The starting design is an 84-residue helical minibinder, and its target is a VOC domain-containing protein. All structures and binding effects here are model predictions, so experiments might show something different.

Target sequence: MLTATRTTTMLPVEDPERAGRFYADMLGLKPVATNPDGTRVFALGQGDALGLMPAEKGAQTGHTVLSFEVPDLEGEIRELEGRGVRFDDYDLPDFKTTNHIAVMGTERAAWFHDTEGNILCLHELSDSEV

Starting binder sequence: SSFVDEVARAVNEDSKQLRDMLRYFERVSDPEDVRFVRELGKDPELLKEFLKELMVLYQPFGGQNDRRFKKLSKKLVKRFQKRL

Folding the sequences together gives this model.
Amino acid sequence: MLTATRTTTMLPVEDPERAGRFYADMLGLKPVATNPDGTRVFALGQGDALGLMPAEKGAQTGHTVLSFEVPDLEGEIRELEGRGVRFDDYDLPDFKTTNHIAVMGTERAAWFHDTEGNILCLHELSDSEV
Amino acid sequence: SSFVDEVARAVNEDSKQLRDMLRYFERVSDPEDVRFVRELGKDPELLKEFLKELMVLYQPFGGQNDRRFKKLSKKLVKRFQKRL
């Protein structure tokens, strides 16, 4: 059973150095290793890790591949924008972000991408315990 | 699948992302919506417009929120039905 194991999320990157700067400088993640295959490893919360794995151009999926749960969505958006992150906005008839945020039932979310084209998300859940 | 191949041929495009999105759309959508997209192939420029909008919708929801993707893509289909 894998219920008590730490995880490493692996994302494909064309340029590990460029990607490494994005995750360190803009997202504030701490680098912890470079593996023999060139994968750059960053610490995530709770002992998990993020690996930026060298890959050929075009390896990105084109949809959300990682989402961070944050306690203050507006505050996190402001901090990341201040560091240079540009959020992806949507303006479709039945799906729209306002101030980068989409409201979807019990959660709110905002999207951005890394320098490699991996699509990332921030989400904030409604407090379901009240 | 013949749907993915037909649509890719109709717009003369064969990228991995397009094919992955089309496979996803075929899997989660109602058969009538899949049939409509085939019919759009009769007007390749209109089909290109549809696929561009479908790809934008796929970005936040593809593989993550099938229910919302299906709902929003069905509304997109209805909007394009008025144009065909």

Helix 4 of the binder lies across target Tyr90, Leu92, Phe95 and Trp111, while its last residues and the following loop hydrogen-bond to target His63 and Thr64. Helix 5 rests against target Pro93, Asp94, Phe95 and Met104. Every mutation is made in the best binder so far, called the incumbent.

How does Leu57His + Lys75Ile fare?

Result: Computed binding goes down sharply, and the starting design stays. In it, Leu57 in helix 4 touches target Leu92, and Lys75 in helix 5 meets target Asp94. The mutant has no reliable pose, possibly because it spoils both a hydrophobic pairing and a charge pairing.

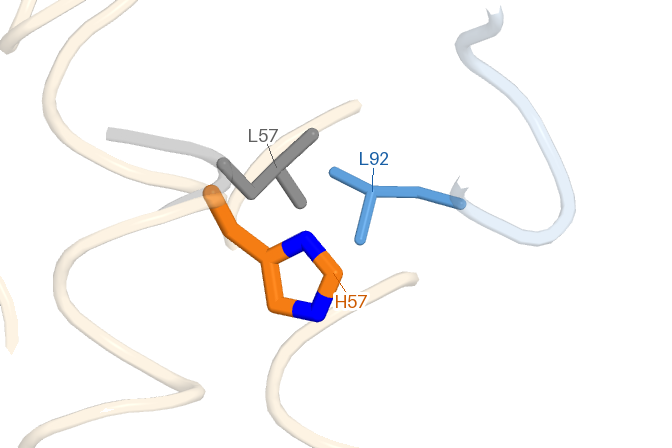
Leu57His beside target Leu92, with the old side chain gray, the new one orange and the target blue. Throughout, dashed lines are the polar contacts of just the one model drawn; the discussion ignores those that don't recur across predictions.

What does Gln59Arg + Pro60Ala + Arg79Tyr do?

Result: It ranks worse and is dropped. In the incumbent, Gln59 and Pro60 in helix 4 bond through their backbones to target Thr64, and Arg79 in helix 5 leans on target Pro93. The mutant cannot be placed confidently, and no single mutation can be blamed.

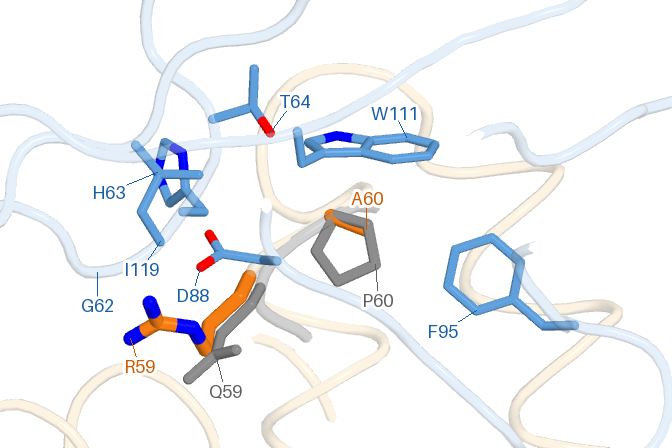
Gln59Arg and Pro60Ala with target Thr64, Phe95, Trp111 and Ile119.

What happens with Gln59Lys + Leu76Ala?

Result: This is a far better predicted binder and becomes the incumbent. Binder Lys59 keeps glutamine's backbone bonds to target Thr64 and its contact with target Ile119. Position 76 in helix 5 has no lasting target contact before or after. The contacts do not explain the gain.

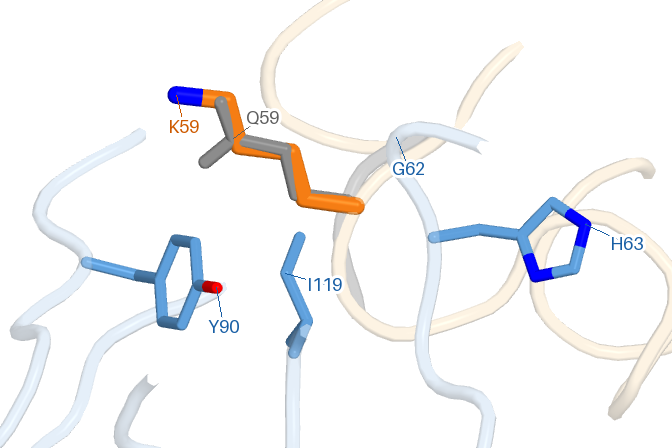
Gln59Lys with target Gly62, His63, Tyr90 and Ile119.

Where does Glu53Lys + Phe61Arg rank?

Result: It ranks far worse and is set aside, with no dependable pose. In the incumbent's helix 4, Glu53 touches target Leu92, and Phe61 nestles among target Phe95, Met104 and Trp111. Arginine's charge is probably costly in that hydrophobic patch, though the charge reversal at 53 may contribute.

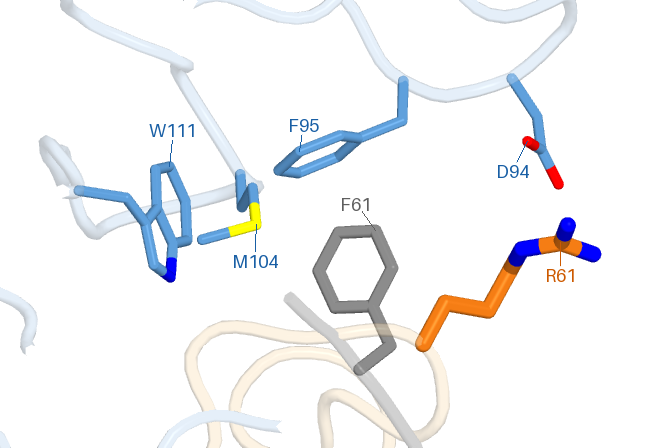
Phe61Arg with target Asp94, Phe95, Met104 and Trp111.

Does Lys59His + Pro60Tyr help or hurt?

Result: The pair is predicted to be very damaging, so the incumbent holds. Binder His59 retains lysine's contacts. Binder Tyr60 gains a hydrogen bond to target Tyr90 but loses the backbone bond to target Thr64, suggesting that a bulky ring here displaces the main chain.

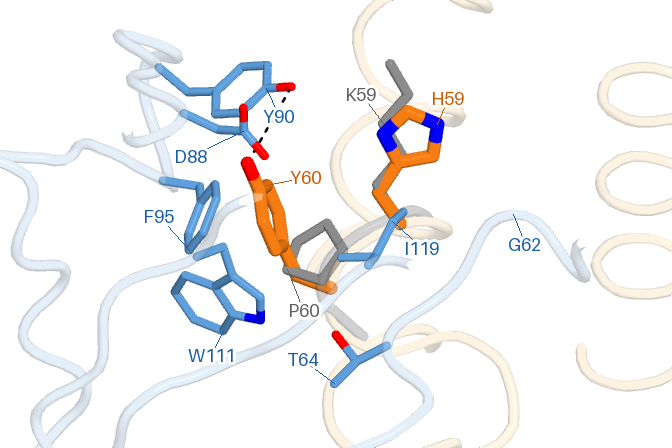
Pro60Tyr and Lys59His with target Thr64, Tyr90, Phe95, Trp111 and Ile119.

What is the effect of Gln17Leu + Arg68Met?

Result: Computed binding goes up, and both mutations are carried forward. Position 17 in helix 2 only grazes the target before and after. Position 68 in helix 5 stays against target Met104, where uncharged methionine plausibly makes a better neighbor than arginine, although its effect is not isolated.

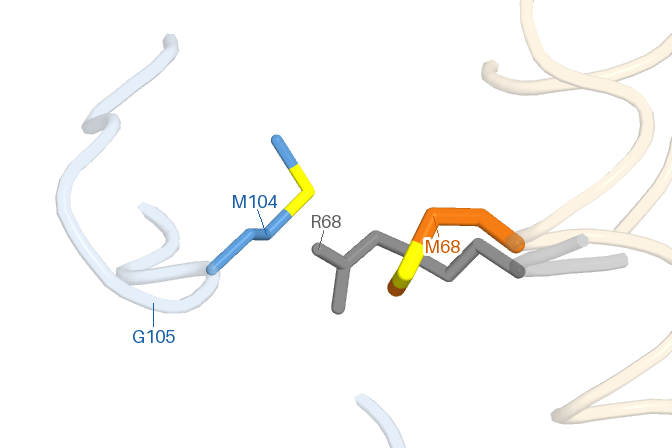
Arg68Met with target Met104 and Gly105.

How does Val56Ile + Arg79Trp compare?

Result: It is a much poorer predicted binder, lacks a trustworthy pose and is dropped. The incumbent's Val56, in helix 4, sits against target Tyr90 and Leu92, while its Arg79 forms a salt bridge with target Asp94. Tryptophan cannot make that bridge, which may explain part of the loss.

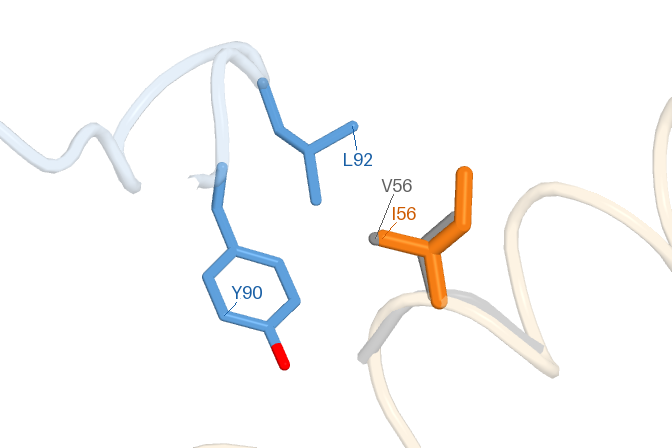
Val56Ile with target Tyr90 and Leu92.

What comes of Glu53Leu + Tyr58Phe?

Result: Computed binding goes down, leaving the incumbent in place. In helix 4, Leu53 rests on target Leu92, which glutamate only brushes, and Phe58 touches target Gly62 as well as tyrosine's partner, target His63. The added contact brings no benefit and leaves the decline unexplained.

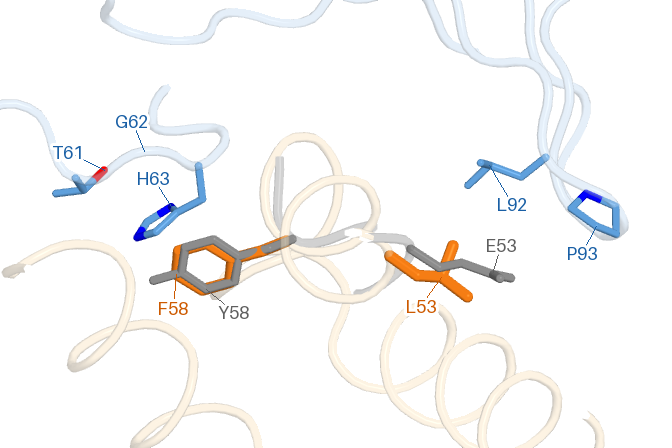
Tyr58Phe and Glu53Leu with target Gly62, His63 and Leu92.

How does binding respond to Lys59Leu + Gly62Tyr?

Result: Computed binding falls steeply, and neither mutation is kept. The backbones of binder Lys59 and the binder's loop residue Gly62 bond to target Thr64 and His63, respectively. The mutant's placement is uncertain, but a large ring replacing glycine could crowd this close approach.

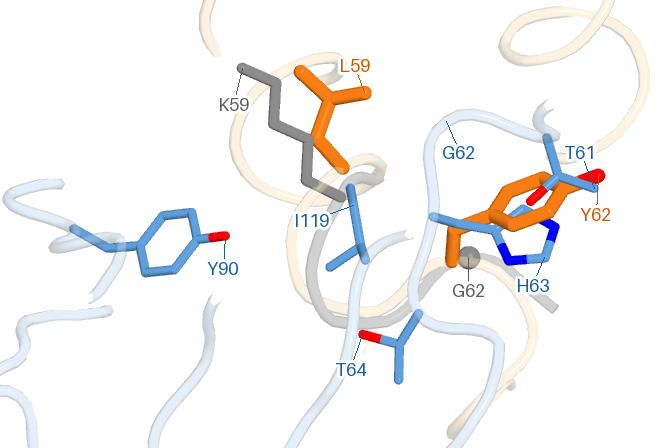
Lys59Leu and Gly62Tyr laid onto the earlier design's pose, with target His63, Thr64 and Ile119.

What about Leu17Asn + Pro60Ala + Gly62Ala?

Result: The combination is predicted to be advantageous and becomes the incumbent. Binder Ala60 keeps its backbone bond to target Thr64, adds one to target Trp111, and trades contact with target Tyr90 for Phe95. Binder Ala62 keeps its bond to target His63 and now also lies against it, while binder Asn17 remains peripheral.

Elsewhere, binder Val56 and Leu57 reach target Phe95, and binder Lys16 bonds to the backbone of target Gln60, though binder Gln64 loses its bond to target Thr64. The alanines may let the helix settle differently. Pro60Ala also appears in an earlier, poorer mutant, so its value may depend on its companions.

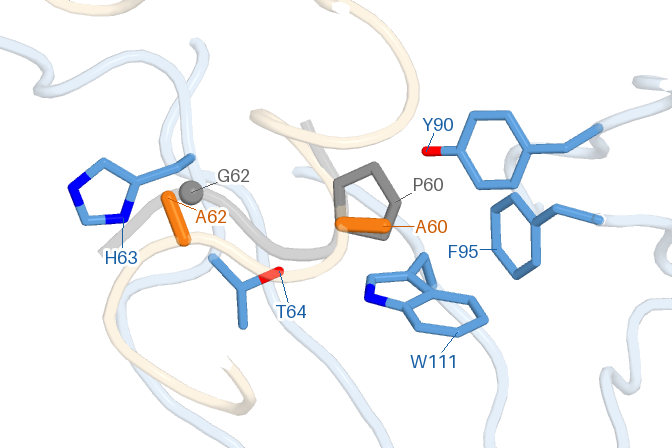
Pro60Ala and Gly62Ala with target His63, Thr64, Phe95 and Trp111.

How does Ala60Ile + Phe61Trp + Arg79Gln perform?

Result: It ranks far worse and is discarded. Binder Ile60 loses the backbone bonds to target Thr64 and Trp111, binder Trp61 leaves target Phe95 and Trp111, and binder Gln79 gives up the salt bridge to target Asp94. Extra bulk at 60 and 61 probably disturbs the fit.

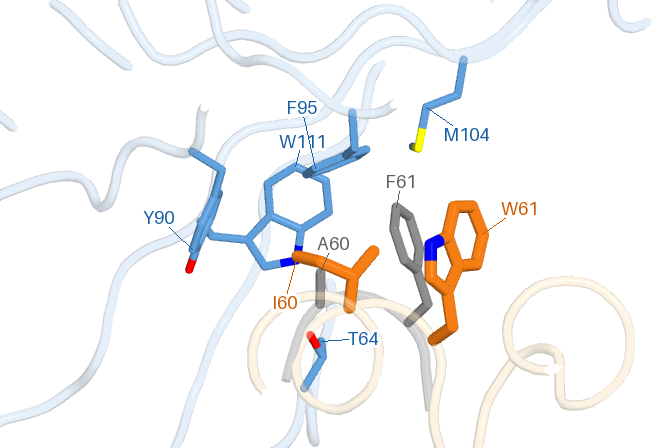
Ala60Ile and Phe61Trp with target Thr64, Phe95, Met104 and Trp111.

What does Phe61Tyr + Gln64Asn change?

Result: The mutant is a poorer predicted binder, so the incumbent stays. Binder Tyr61 keeps its aromatic neighbors but loses target Met104, and the shorter Asn64 in the binder's loop hardly reaches target Thr64. Either conservative change could be loosening the fit.

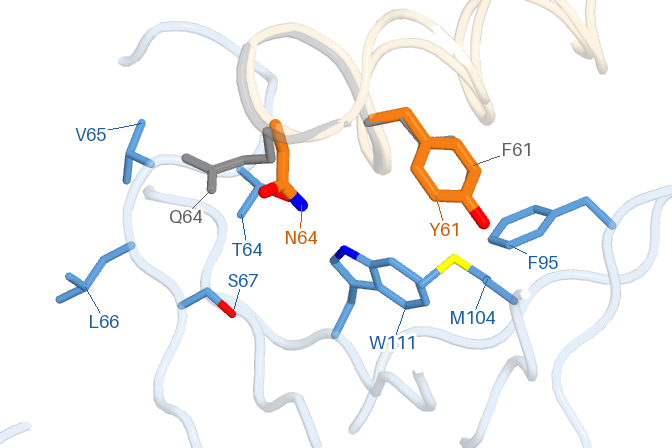
Phe61Tyr and Gln64Asn with target Thr64, Phe95, Met104 and Trp111.

Where does Asn17Gln + Val56Ile land?

Result: It is predicted to be tolerated, ranking about level with the incumbent, which is retained. Binder Gln17 gains a bond to the backbone of target Gly62, while binder Lys16 loses its bond to target Gln60. Binder Ile56 keeps valine's partners. This hints that Arg79Trp drives the loss in Val56Ile + Arg79Trp, although the background differs.

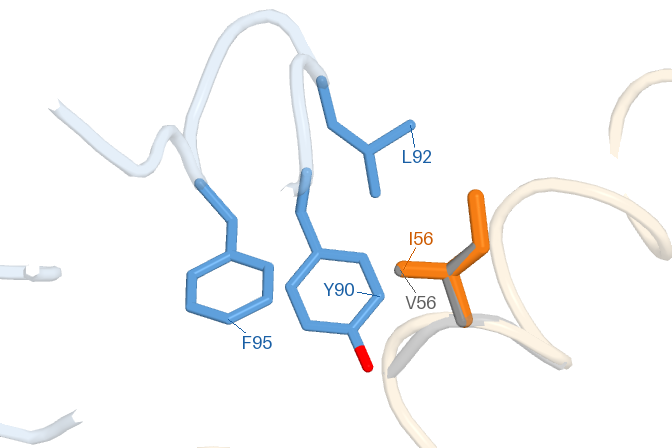
Val56Ile with target Tyr90, Leu92 and Phe95.

Does Glu53Thr + Gln64Leu help or hurt?

Result: It ranks worse and is not kept. Binder position 53 still meets target Leu92, and binder position 64 still meets target Thr64, so the contacts offer no clear reason.

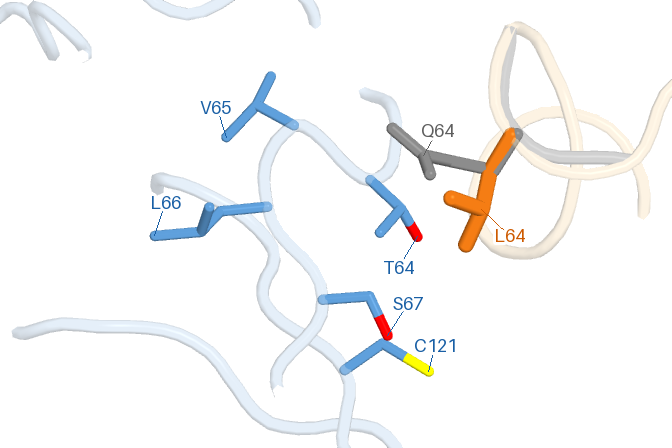
Gln64Leu with target Thr64, Val65, Leu66 and Ser67.

What follows from Asn17Thr + Glu53Val + Lys75Asn?

Result: Computed binding goes down, and the incumbent remains. Binder Thr17 makes no lasting contact, Val53 stays on target Leu92, and binder Asn75 hydrogen-bonds to target Asp94. That bond may be a poor trade for lysine's charge. Binder Lys16 also loses its bond to target Gln60, and binder Leu57 parts from target Phe95.

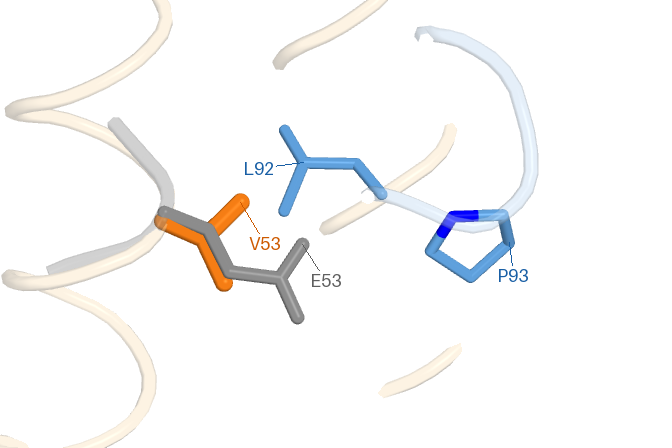
Glu53Val with target Leu92 and Pro93.

How does Asn17Tyr + Ala60Pro + Ala62Ser fare?

Result: These mutations together are predicted to be highly damaging and are dropped. They enlarge a peripheral residue and replace the alanines that bond to target His63, Thr64 and Trp111. No reliable pose emerges. Earlier incumbents accommodate Pro60, so proline alone is an unconvincing explanation.

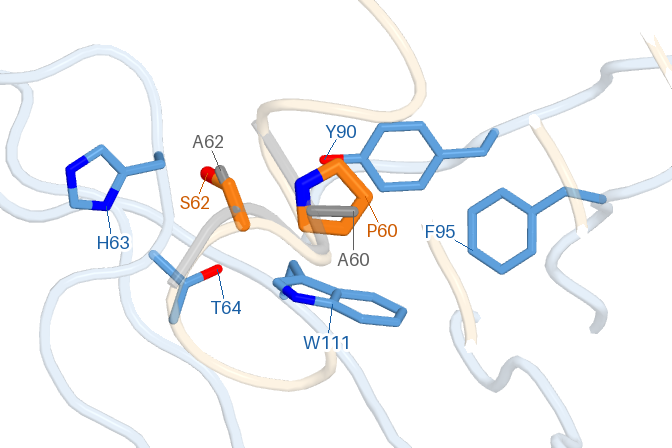
Ala60Pro and Ala62Ser with target His63, Thr64, Phe95 and Trp111.

What happens with Glu53Met + Met68Phe + Leu72Trp?

Result: This is a far poorer predicted binder, and the incumbent holds. Binder Met53 and Phe68 keep contact with target Leu92 and Met104, respectively. Trp72 in helix 5 retains target Asp94 but loses target Phe95, and the bond from binder Lys16 disappears. Larger rings may fit this face of helix 5 badly.

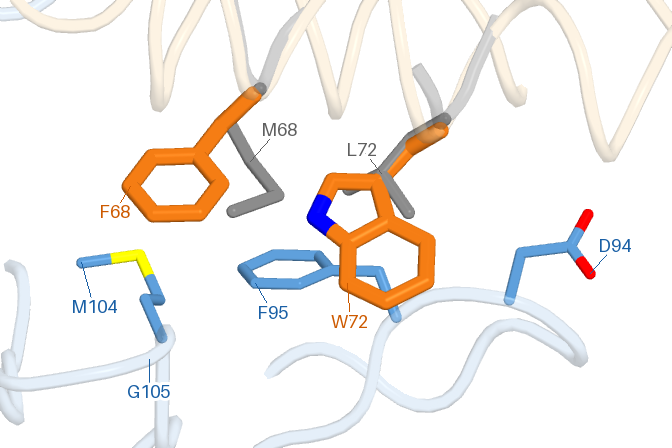
Leu72Trp and Met68Phe with target Asp94, Phe95 and Met104.

Where does Val56Leu + Ala62Ser + Leu72Asn rank?

Result: It ranks far worse, cannot be placed with confidence and is set aside. The incumbent's Val56 and Leu72 both touch target Phe95, and its Ala62 lies against target His63. Reshaping one nonpolar contact while making the others polar may undo that fit, but the effects cannot be separated.

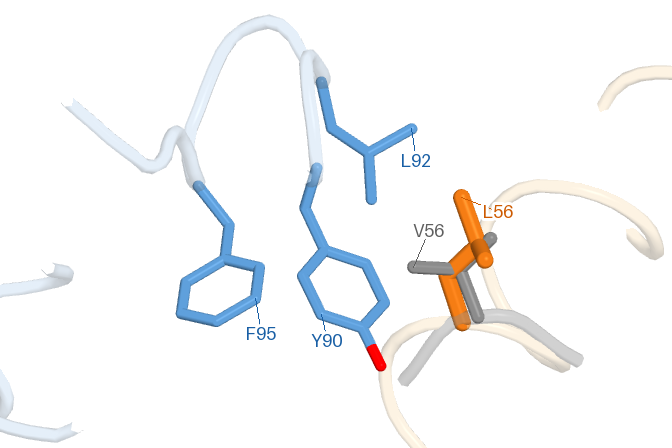
Val56Leu with target Tyr90, Leu92 and Phe95.

The best design overall is the incumbent formed by Leu17Asn + Pro60Ala + Gly62Ala. Relative to the start, it carries Gln17Asn + Gln59Lys + Pro60Ala + Gly62Ala + Arg68Met + Leu76Ala. It is a far better predicted binder, with a confidently modelled interface.

Final binder sequence: SSFVDEVARAVNEDSKNLRDMLRYFERVSDPEDVRFVRELGKDPELLKEFLKELMVLYKAFAGQNDRMFKKLSKKAVKRFQKRL

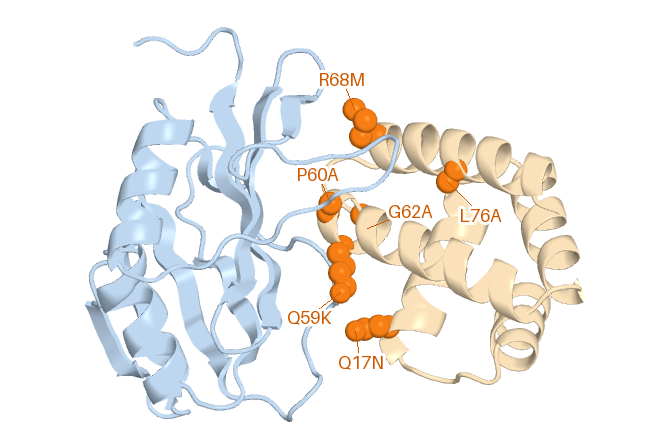
The final complex, with the target pale blue, the binder pale orange and side chains that differ from the start as orange spheres.

Against this target, the predictions favor a binder whose backbone at positions 59, 60 and 62 hydrogen-bonds to target His63, Thr64 and Trp111, with lysine at 59 and small alanines at 60 and 62. Around that anchor, they favor nonpolar side chains of fitting size: binder Val56, Leu57, Phe61, Met68 and Leu72 cover target Tyr90, Leu92, Phe95, Met104 and Trp111, and isoleucine appears acceptable at 56. At the edges, they favor positive Lys75 and Arg79 on the binder near target Asp94, along with the binder's polar Lys16, Glu53, Tyr58 and Gln64.

The predictions disfavor mutants with bulky residues at binder positions 60 or 62, replacements for Phe61, large rings at 68 and 72, polar residues at 57, 62 or 72, or no positive charge at 75 or 79. Because the mutations come in groups, each of these preferences is an inference from combinations.